Nanobody design against a FeoA-like domain protein

The target is a ferrous iron transporter FeoA-like domain-containing protein from Methanomicrobia, possibly just one domain of it.

Target sequence: MMLTDLNSNDRARVTAIVGGHGFRQQLALRGIADGCTVKIISCSRGPVIVEVKGSILALGRGMAQKIRVMRLNS

Starting nanobody: EVQLLESGGGLVQPGGSLRLSCAASGRTFSIYFMAWFRQAPGKERELVSEIESSGTIYYADSVKGRFTISRDNSKNTLYLQMNSLKPEDTAVYYCNAVRVVGRRVRHYWGQGTLVTVSS

Here is the predicted structure of the unmutated complex.
């Protein structure tokens, strides 16, 4: 499933990032890489707002739809 | 604090073109996530297109190939070029800006501009 498929307050693990090295590097600089855990703060009004390692990030749906995840149960 | 004002809406025949503008005041666009949304009568508001501060662009499948989002940071203006317009594109179009400050998320919306596509 993709990051864009999650609901608010879902936690998930990143399993793959679909894109070239540049795209993956941009996400890594923002704390998003394979194996990291993200929490969805908001996803219904514009960008997907996530918490990663205590920081809040806004990800456009163009980027978020390229991030494959596995939903975690609390 | 940013204020957003949309313009460029109007009545157009199917197959026609329009360019929407969203002027921002108060702060530069370079620090904002920007998007166009639309709401047709009786329907939920839907995302049309977005552009991140990084320049990454997204289009909804229903508009891909027909609409082009762009921004001019020197004018603090977001654009939506709409080509090959169809009656189903009829909606109020809204400009949206999002910024994260610390742990706060700030959303800003314009008043909307009406686009009507009919013969």

Every pose and binding outcome here is computed, not measured. Numbering runs sequentially along each chain rather than following an antibody scheme.

The starting design lays CDR2 against the target's G60 and the helical stretch from R61 to M63, with a salt bridge to R30. CDR3 covers target strand residues I49 and I56 to A58 and reaches E51. The binder's F33 and framework F37 meet the target's R45 to P47 loop. Each candidate is compared with the reference, the best design up to that point.

Candidate 1. The mutations are E to Y at position 52, T to F at 56 and H to N at 107. On the target, the glutamate pairs with R30, hydrogen-bonds to the G60 backbone and touches M63; the threonine meets M63, and the histidine R45. Modelled binding rises, and this becomes the reference. Y52 gives up the salt bridge but keeps the G60 bond, F56 spreads across target F23, Q26 and M63, and N107 makes little contact. Better coverage of that largely nonpolar patch may explain the gain, though no mutation is isolated.

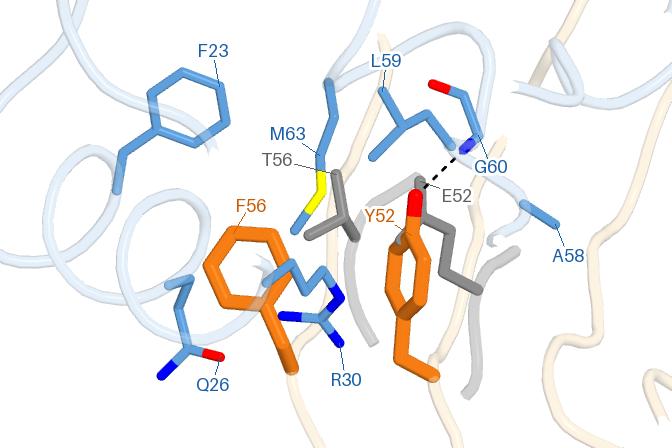
E to Y at 52 and T to F at 56 near target F23, Q26, R30, G60 and M63, with old side chains gray, new ones orange and target residues blue. Here and below, any dashes link polar atoms that lie close in one sampled model; only those that persist from model to model count as bonds in the text.

Candidate 2. This combines E to F at position 50, Y to F at 52 and S to D at 54. The glutamate hydrogen-bonds to the target backbone from R61 to M63, the tyrosine to that of G60, and the serine to R30. The variant is predicted to bind far worse, with no reliable pose. Neither phenylalanine side chain can hydrogen-bond, a plausible cause that this combination cannot establish.

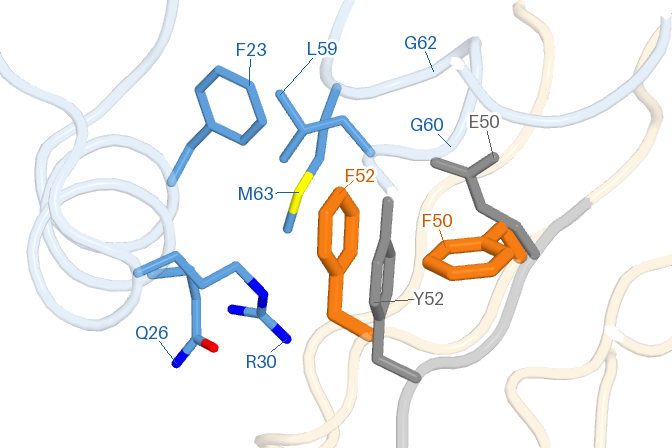
E to F at 50 and Y to F at 52, overlaid on the earlier pose near target G60, G62 and M63.

Candidate 3. R to G at position 103 replaces an arginine that pairs with target E51 and lies against I56. The change badly hurts predicted binding, and the model finds no dependable placement. Glycine offers neither charge nor side-chain packing, and may also loosen CDR3.

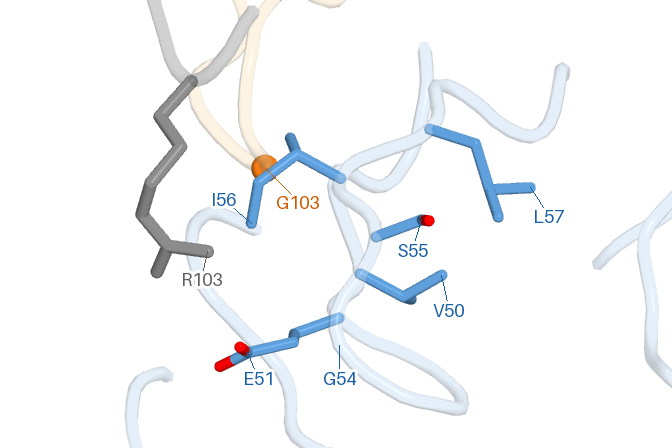
R to G at 103, overlaid on the earlier pose near target E51 and I56.

Candidate 4. Y to L at position 52 replaces the residue that bonds to the target's G60 backbone and rests on M63. Binding drops steeply in the model, leaving no trustworthy pose. Leucine is nonpolar enough for methionine but lacks a polar tip, so hydrophobicity alone seems insufficient here.

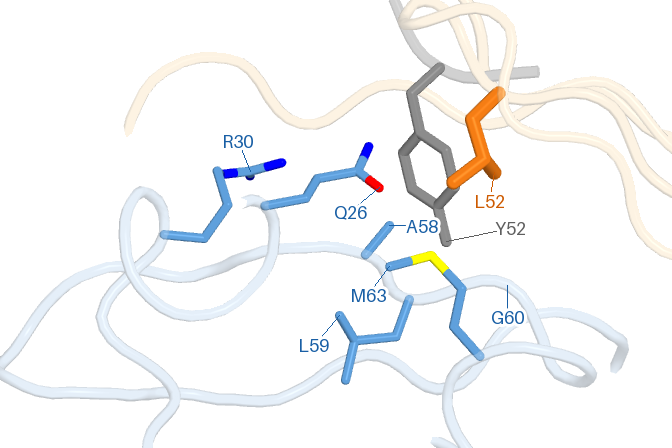
Y to L at 52, near target R30, G60 and M63.

Candidate 5. S to D at position 54 is now made alone, where serine hydrogen-bonds to target R30. The variant is expected to bind better and becomes the reference. D54 forms a salt bridge with R30, plausibly restoring the charge pairing once supplied by binder E52. This points to the phenylalanines as the trouble in candidate 2.

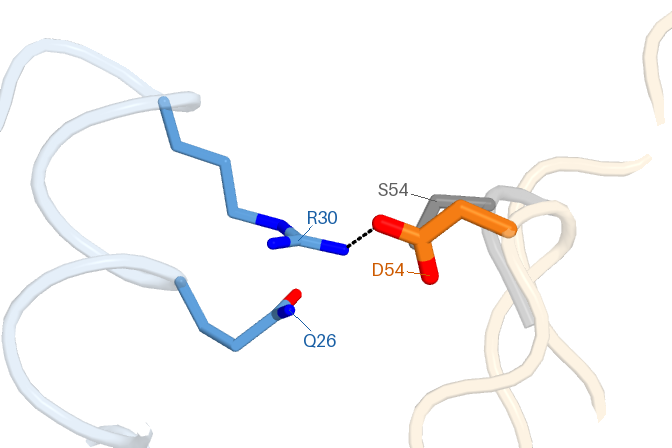
S to D at 54, near target Q26 and R30.

Candidate 6. E to L at position 50 replaces the glutamate that sits against target G60 and bonds to the G62 backbone. The change severely hurts computed binding, and no convincing pose emerges. Backbone amides at the start of a helix suit a carboxylate, and leucine would probably cover them without supplying a partner.

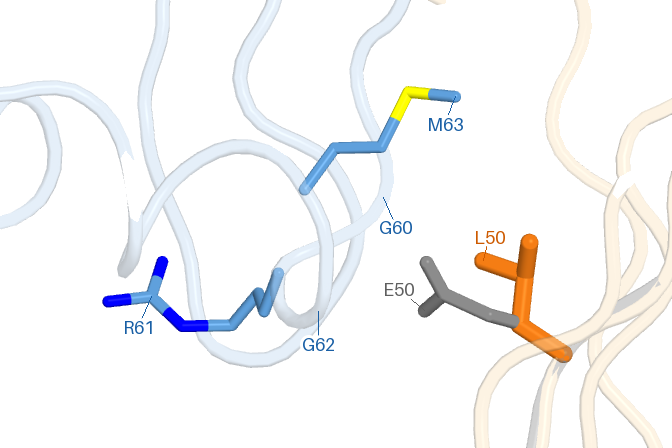
E to L at 50, overlaid on the earlier pose near target G60 to M63.

Candidate 7. F to Y at position 33 adds a hydroxyl to the ring resting on target P47 and G60. Predicted binding rises, and the mutation is carried forward. Y33 touches the same residues, while the binder's framework R45 now meets the target's R45. These contacts do not readily explain the gain.

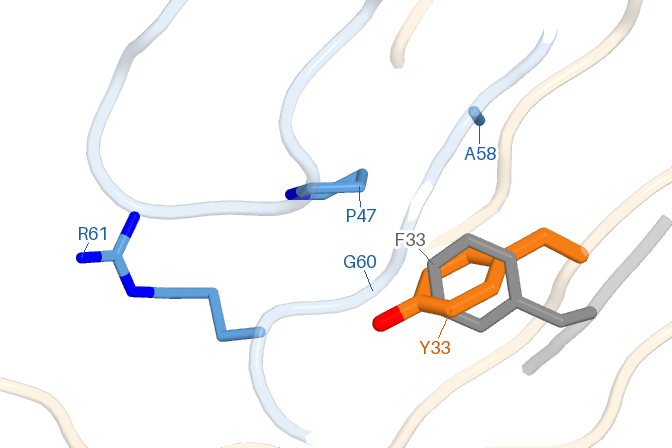
F to Y at 33, near target P47 and G60.

Candidate 8. Y to V at position 52 puts a short, branched side chain where tyrosine engages target G60 and M63. The variant binds far worse in the model. V52 only grazes target R30 and A58, and nearby contacts shift, with binder L47 leaving target R61. As with leucine, tyrosine's reach and hydrogen bond are probably what is missing.

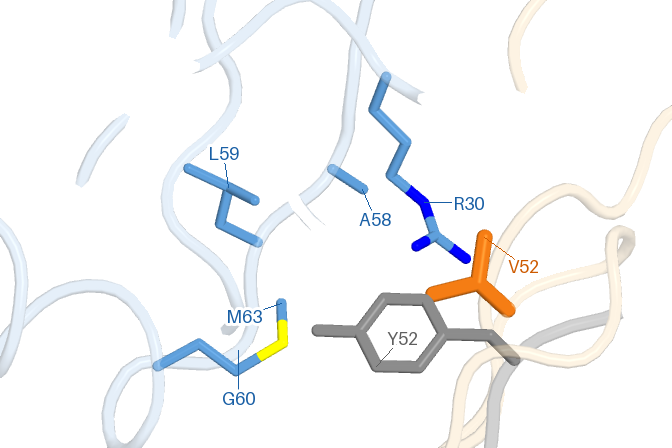
Y to V at 52, near target R30, A58, G60 and M63.

Candidate 9. The mutations are Y to Q at position 58 and V to Y at 98. The tyrosine lies on target G62 and hydrogen-bonds to Q65; the valine sits against target P47 and A58. Together the changes greatly hurt predicted binding, and the pose becomes uncertain. Crowding at 98 or lost nonpolar surface at 58 could be responsible.

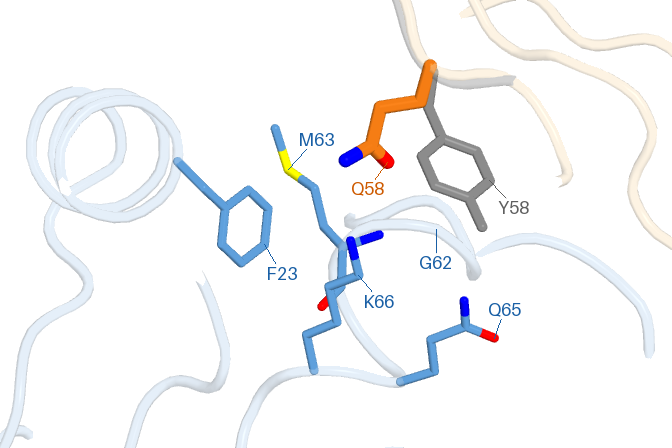
Y to Q at 58, overlaid on the earlier pose near target G62 and Q65.

Candidate 10. F to P at position 56 removes the ring lying on target Q26 and M63. Modelled binding drops. P56 retains Q26 but no longer reaches M63, suggesting that covering the methionine matters.

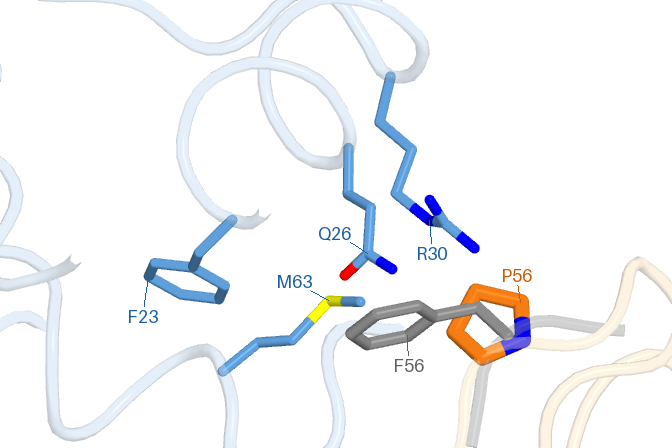
F to P at 56, near target F23, Q26 and M63.

Candidate 11. F to I at position 56 puts an aliphatic side chain at the same site beside target Q26 and M63. The variant is predicted to bind far worse. Binder I56 also touches only Q26, so a broad ring seems to span this surface better. The contacts do not explain why isoleucine fares worse than proline.

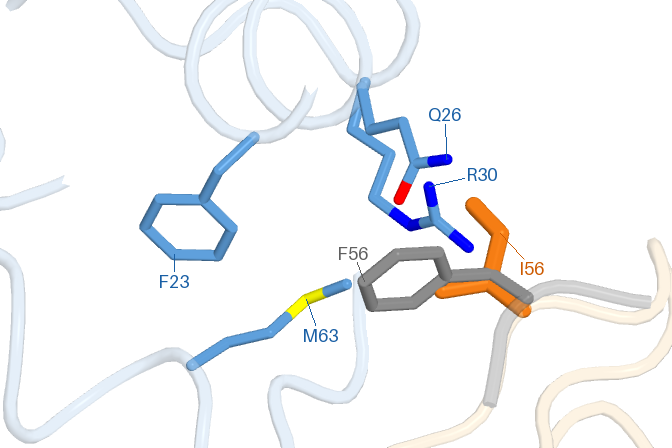
F to I at 56, near target F23, Q26 and M63.

Candidate 12. This combines D to F at position 54, N to Y at 96 and R to L at 103. On the target, the aspartate pairs with R30, the asparagine brushes P47, and the arginine engages E51, I56 and the G54 backbone. The changes sharply hurt computed binding and yield no credible pose. Losing the salt bridges is a likely cause, though added bulk at 96 may contribute.

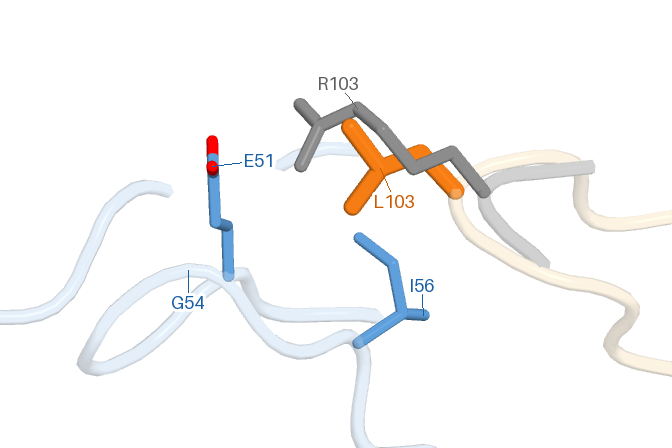
R to L at 103, near target E51, G54 and I56.

Candidate 13. Y to R at position 58 replaces the ring that meets target G62 and Q65. Binding falls a long way in the model. R58 reaches target F23 and M63 but brings its positive charge close to K66, and binder L47 loses target R61. Repulsion from the lysine probably outweighs the new packing.

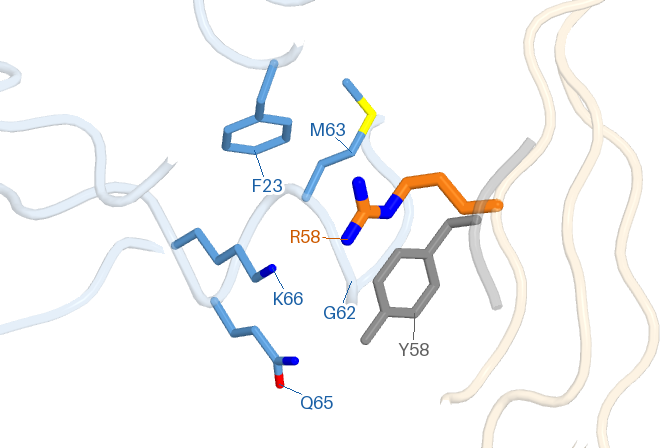
Y to R at 58, near target F23, M63, Q65 and K66.

Candidate 14. V to I at position 100 lengthens a side chain that, in the reference, only skims target I56. The variant is expected to bind better and becomes the reference. I100 settles against target L57, the extra carbon apparently closing a gap over this hydrophobic strand.

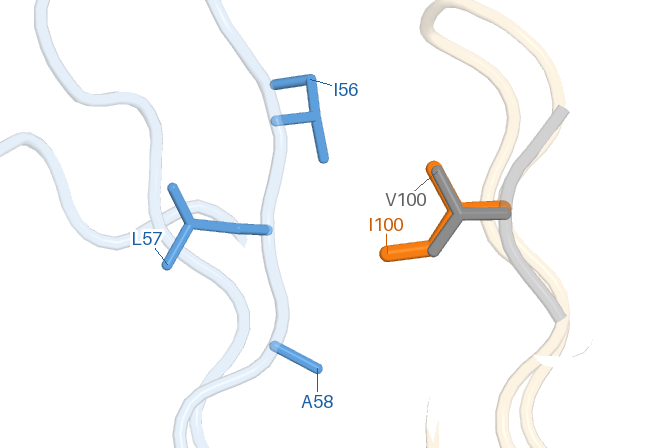
V to I at 100, near target I56, L57 and A58.

Candidate 15. The mutations are Y to V at position 32, which rests on target A58, and Y to L at 58, which meets target G62 and Q65. The pair helps predicted binding, and both are kept. V32 hardly touches the target, while L58 trades the Q65 hydrogen bond for packing on G62 and M63. Binder E50 regains its bond to the M63 backbone, and I100 adds target I56. An uncharged, nonpolar residue seems to suit position 58, but the credit cannot be divided.

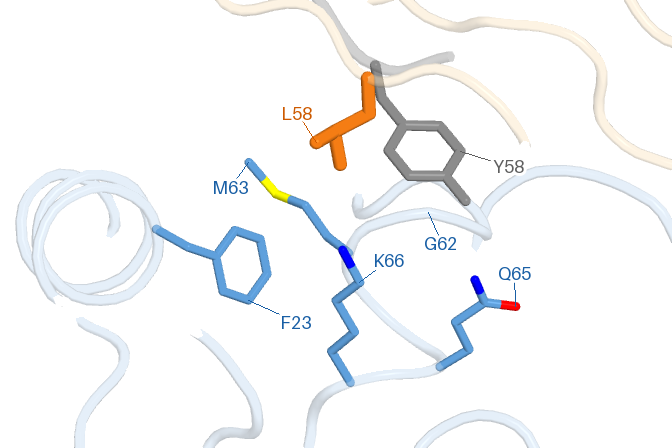
Y to L at 58, near target G62, M63 and Q65.

Candidate 16. E to F at position 50 is now made alone, where glutamate bonds to the target backbone at R61, G62 and M63. Modelled binding drops sharply. F50 lies against target G60 and M63 without those bonds, and binder F37 and L47 both lose target R61. Together with the leucine result, this suggests that packing cannot replace the carboxylate.

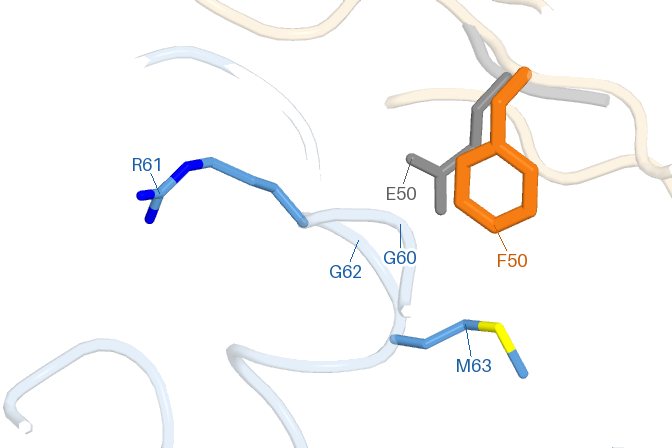
E to F at 50, near target G60 to M63.

Candidate 17. This pairs N to G at position 96, which lightly touches target P47, with R to W at 103, which engages target E51 and I56. The variant is predicted to bind far worse and has no reliable pose. Tryptophan might cover the isoleucine but cannot form the salt bridge. That fits the other replacements at 103, although the glycine may share the blame.

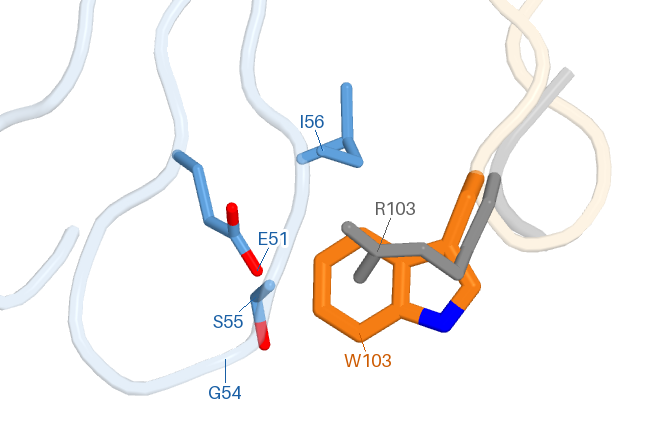
R to W at 103, overlaid on the earlier pose near target E51 and I56.

The best design overall is candidate 15, which has a confidently modelled interface and far better predicted binding than the start. It carries V32, Y33, Y52, D54, F56, L58, I100 and N107.

Final sequence: EVQLLESGGGLVQPGGSLRLSCAASGRTFSIVYMAWFRQAPGKERELVSEIYSDGFILYADSVKGRFTISRDNSKNTLYLQMNSLKPEDTAVYYCNAVRIVGRRVRNYWGQGTLVTVSS

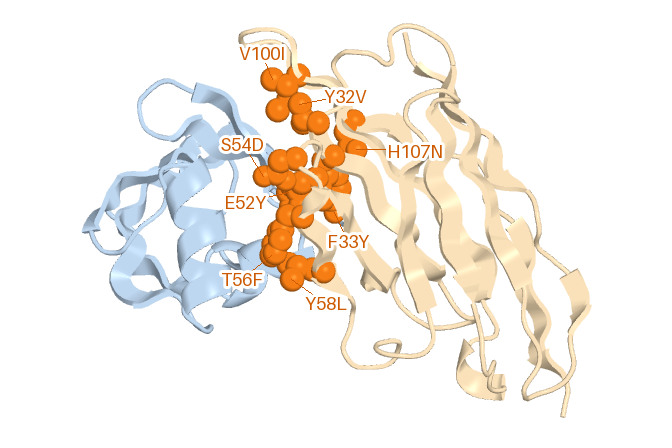
The final complex, with the target pale blue, the binder pale orange and side chains that differ from the start as orange spheres.

The predictions favor a binder that surrounds nonpolar packing with well-placed polar groups. It should offer glutamate at 50 to the target's R61 to M63 backbone, tyrosine at 52 to the G60 backbone, aspartate at 54 to R30, and arginine at 103 to E51. For packing, they favor phenylalanine at 56 over target F23, Q26 and M63, tyrosine at 33 over P47 and G60, and isoleucine at 100 along I56 and L57. Leucine at 58 fits beside target G62 and M63, though it appears only together with V32.

The predictions argue against nonpolar replacements at binder position 50, aliphatic residues at 52 or 56, removing the arginine at 103, and placing a positive charge at 58 beside the target's K66.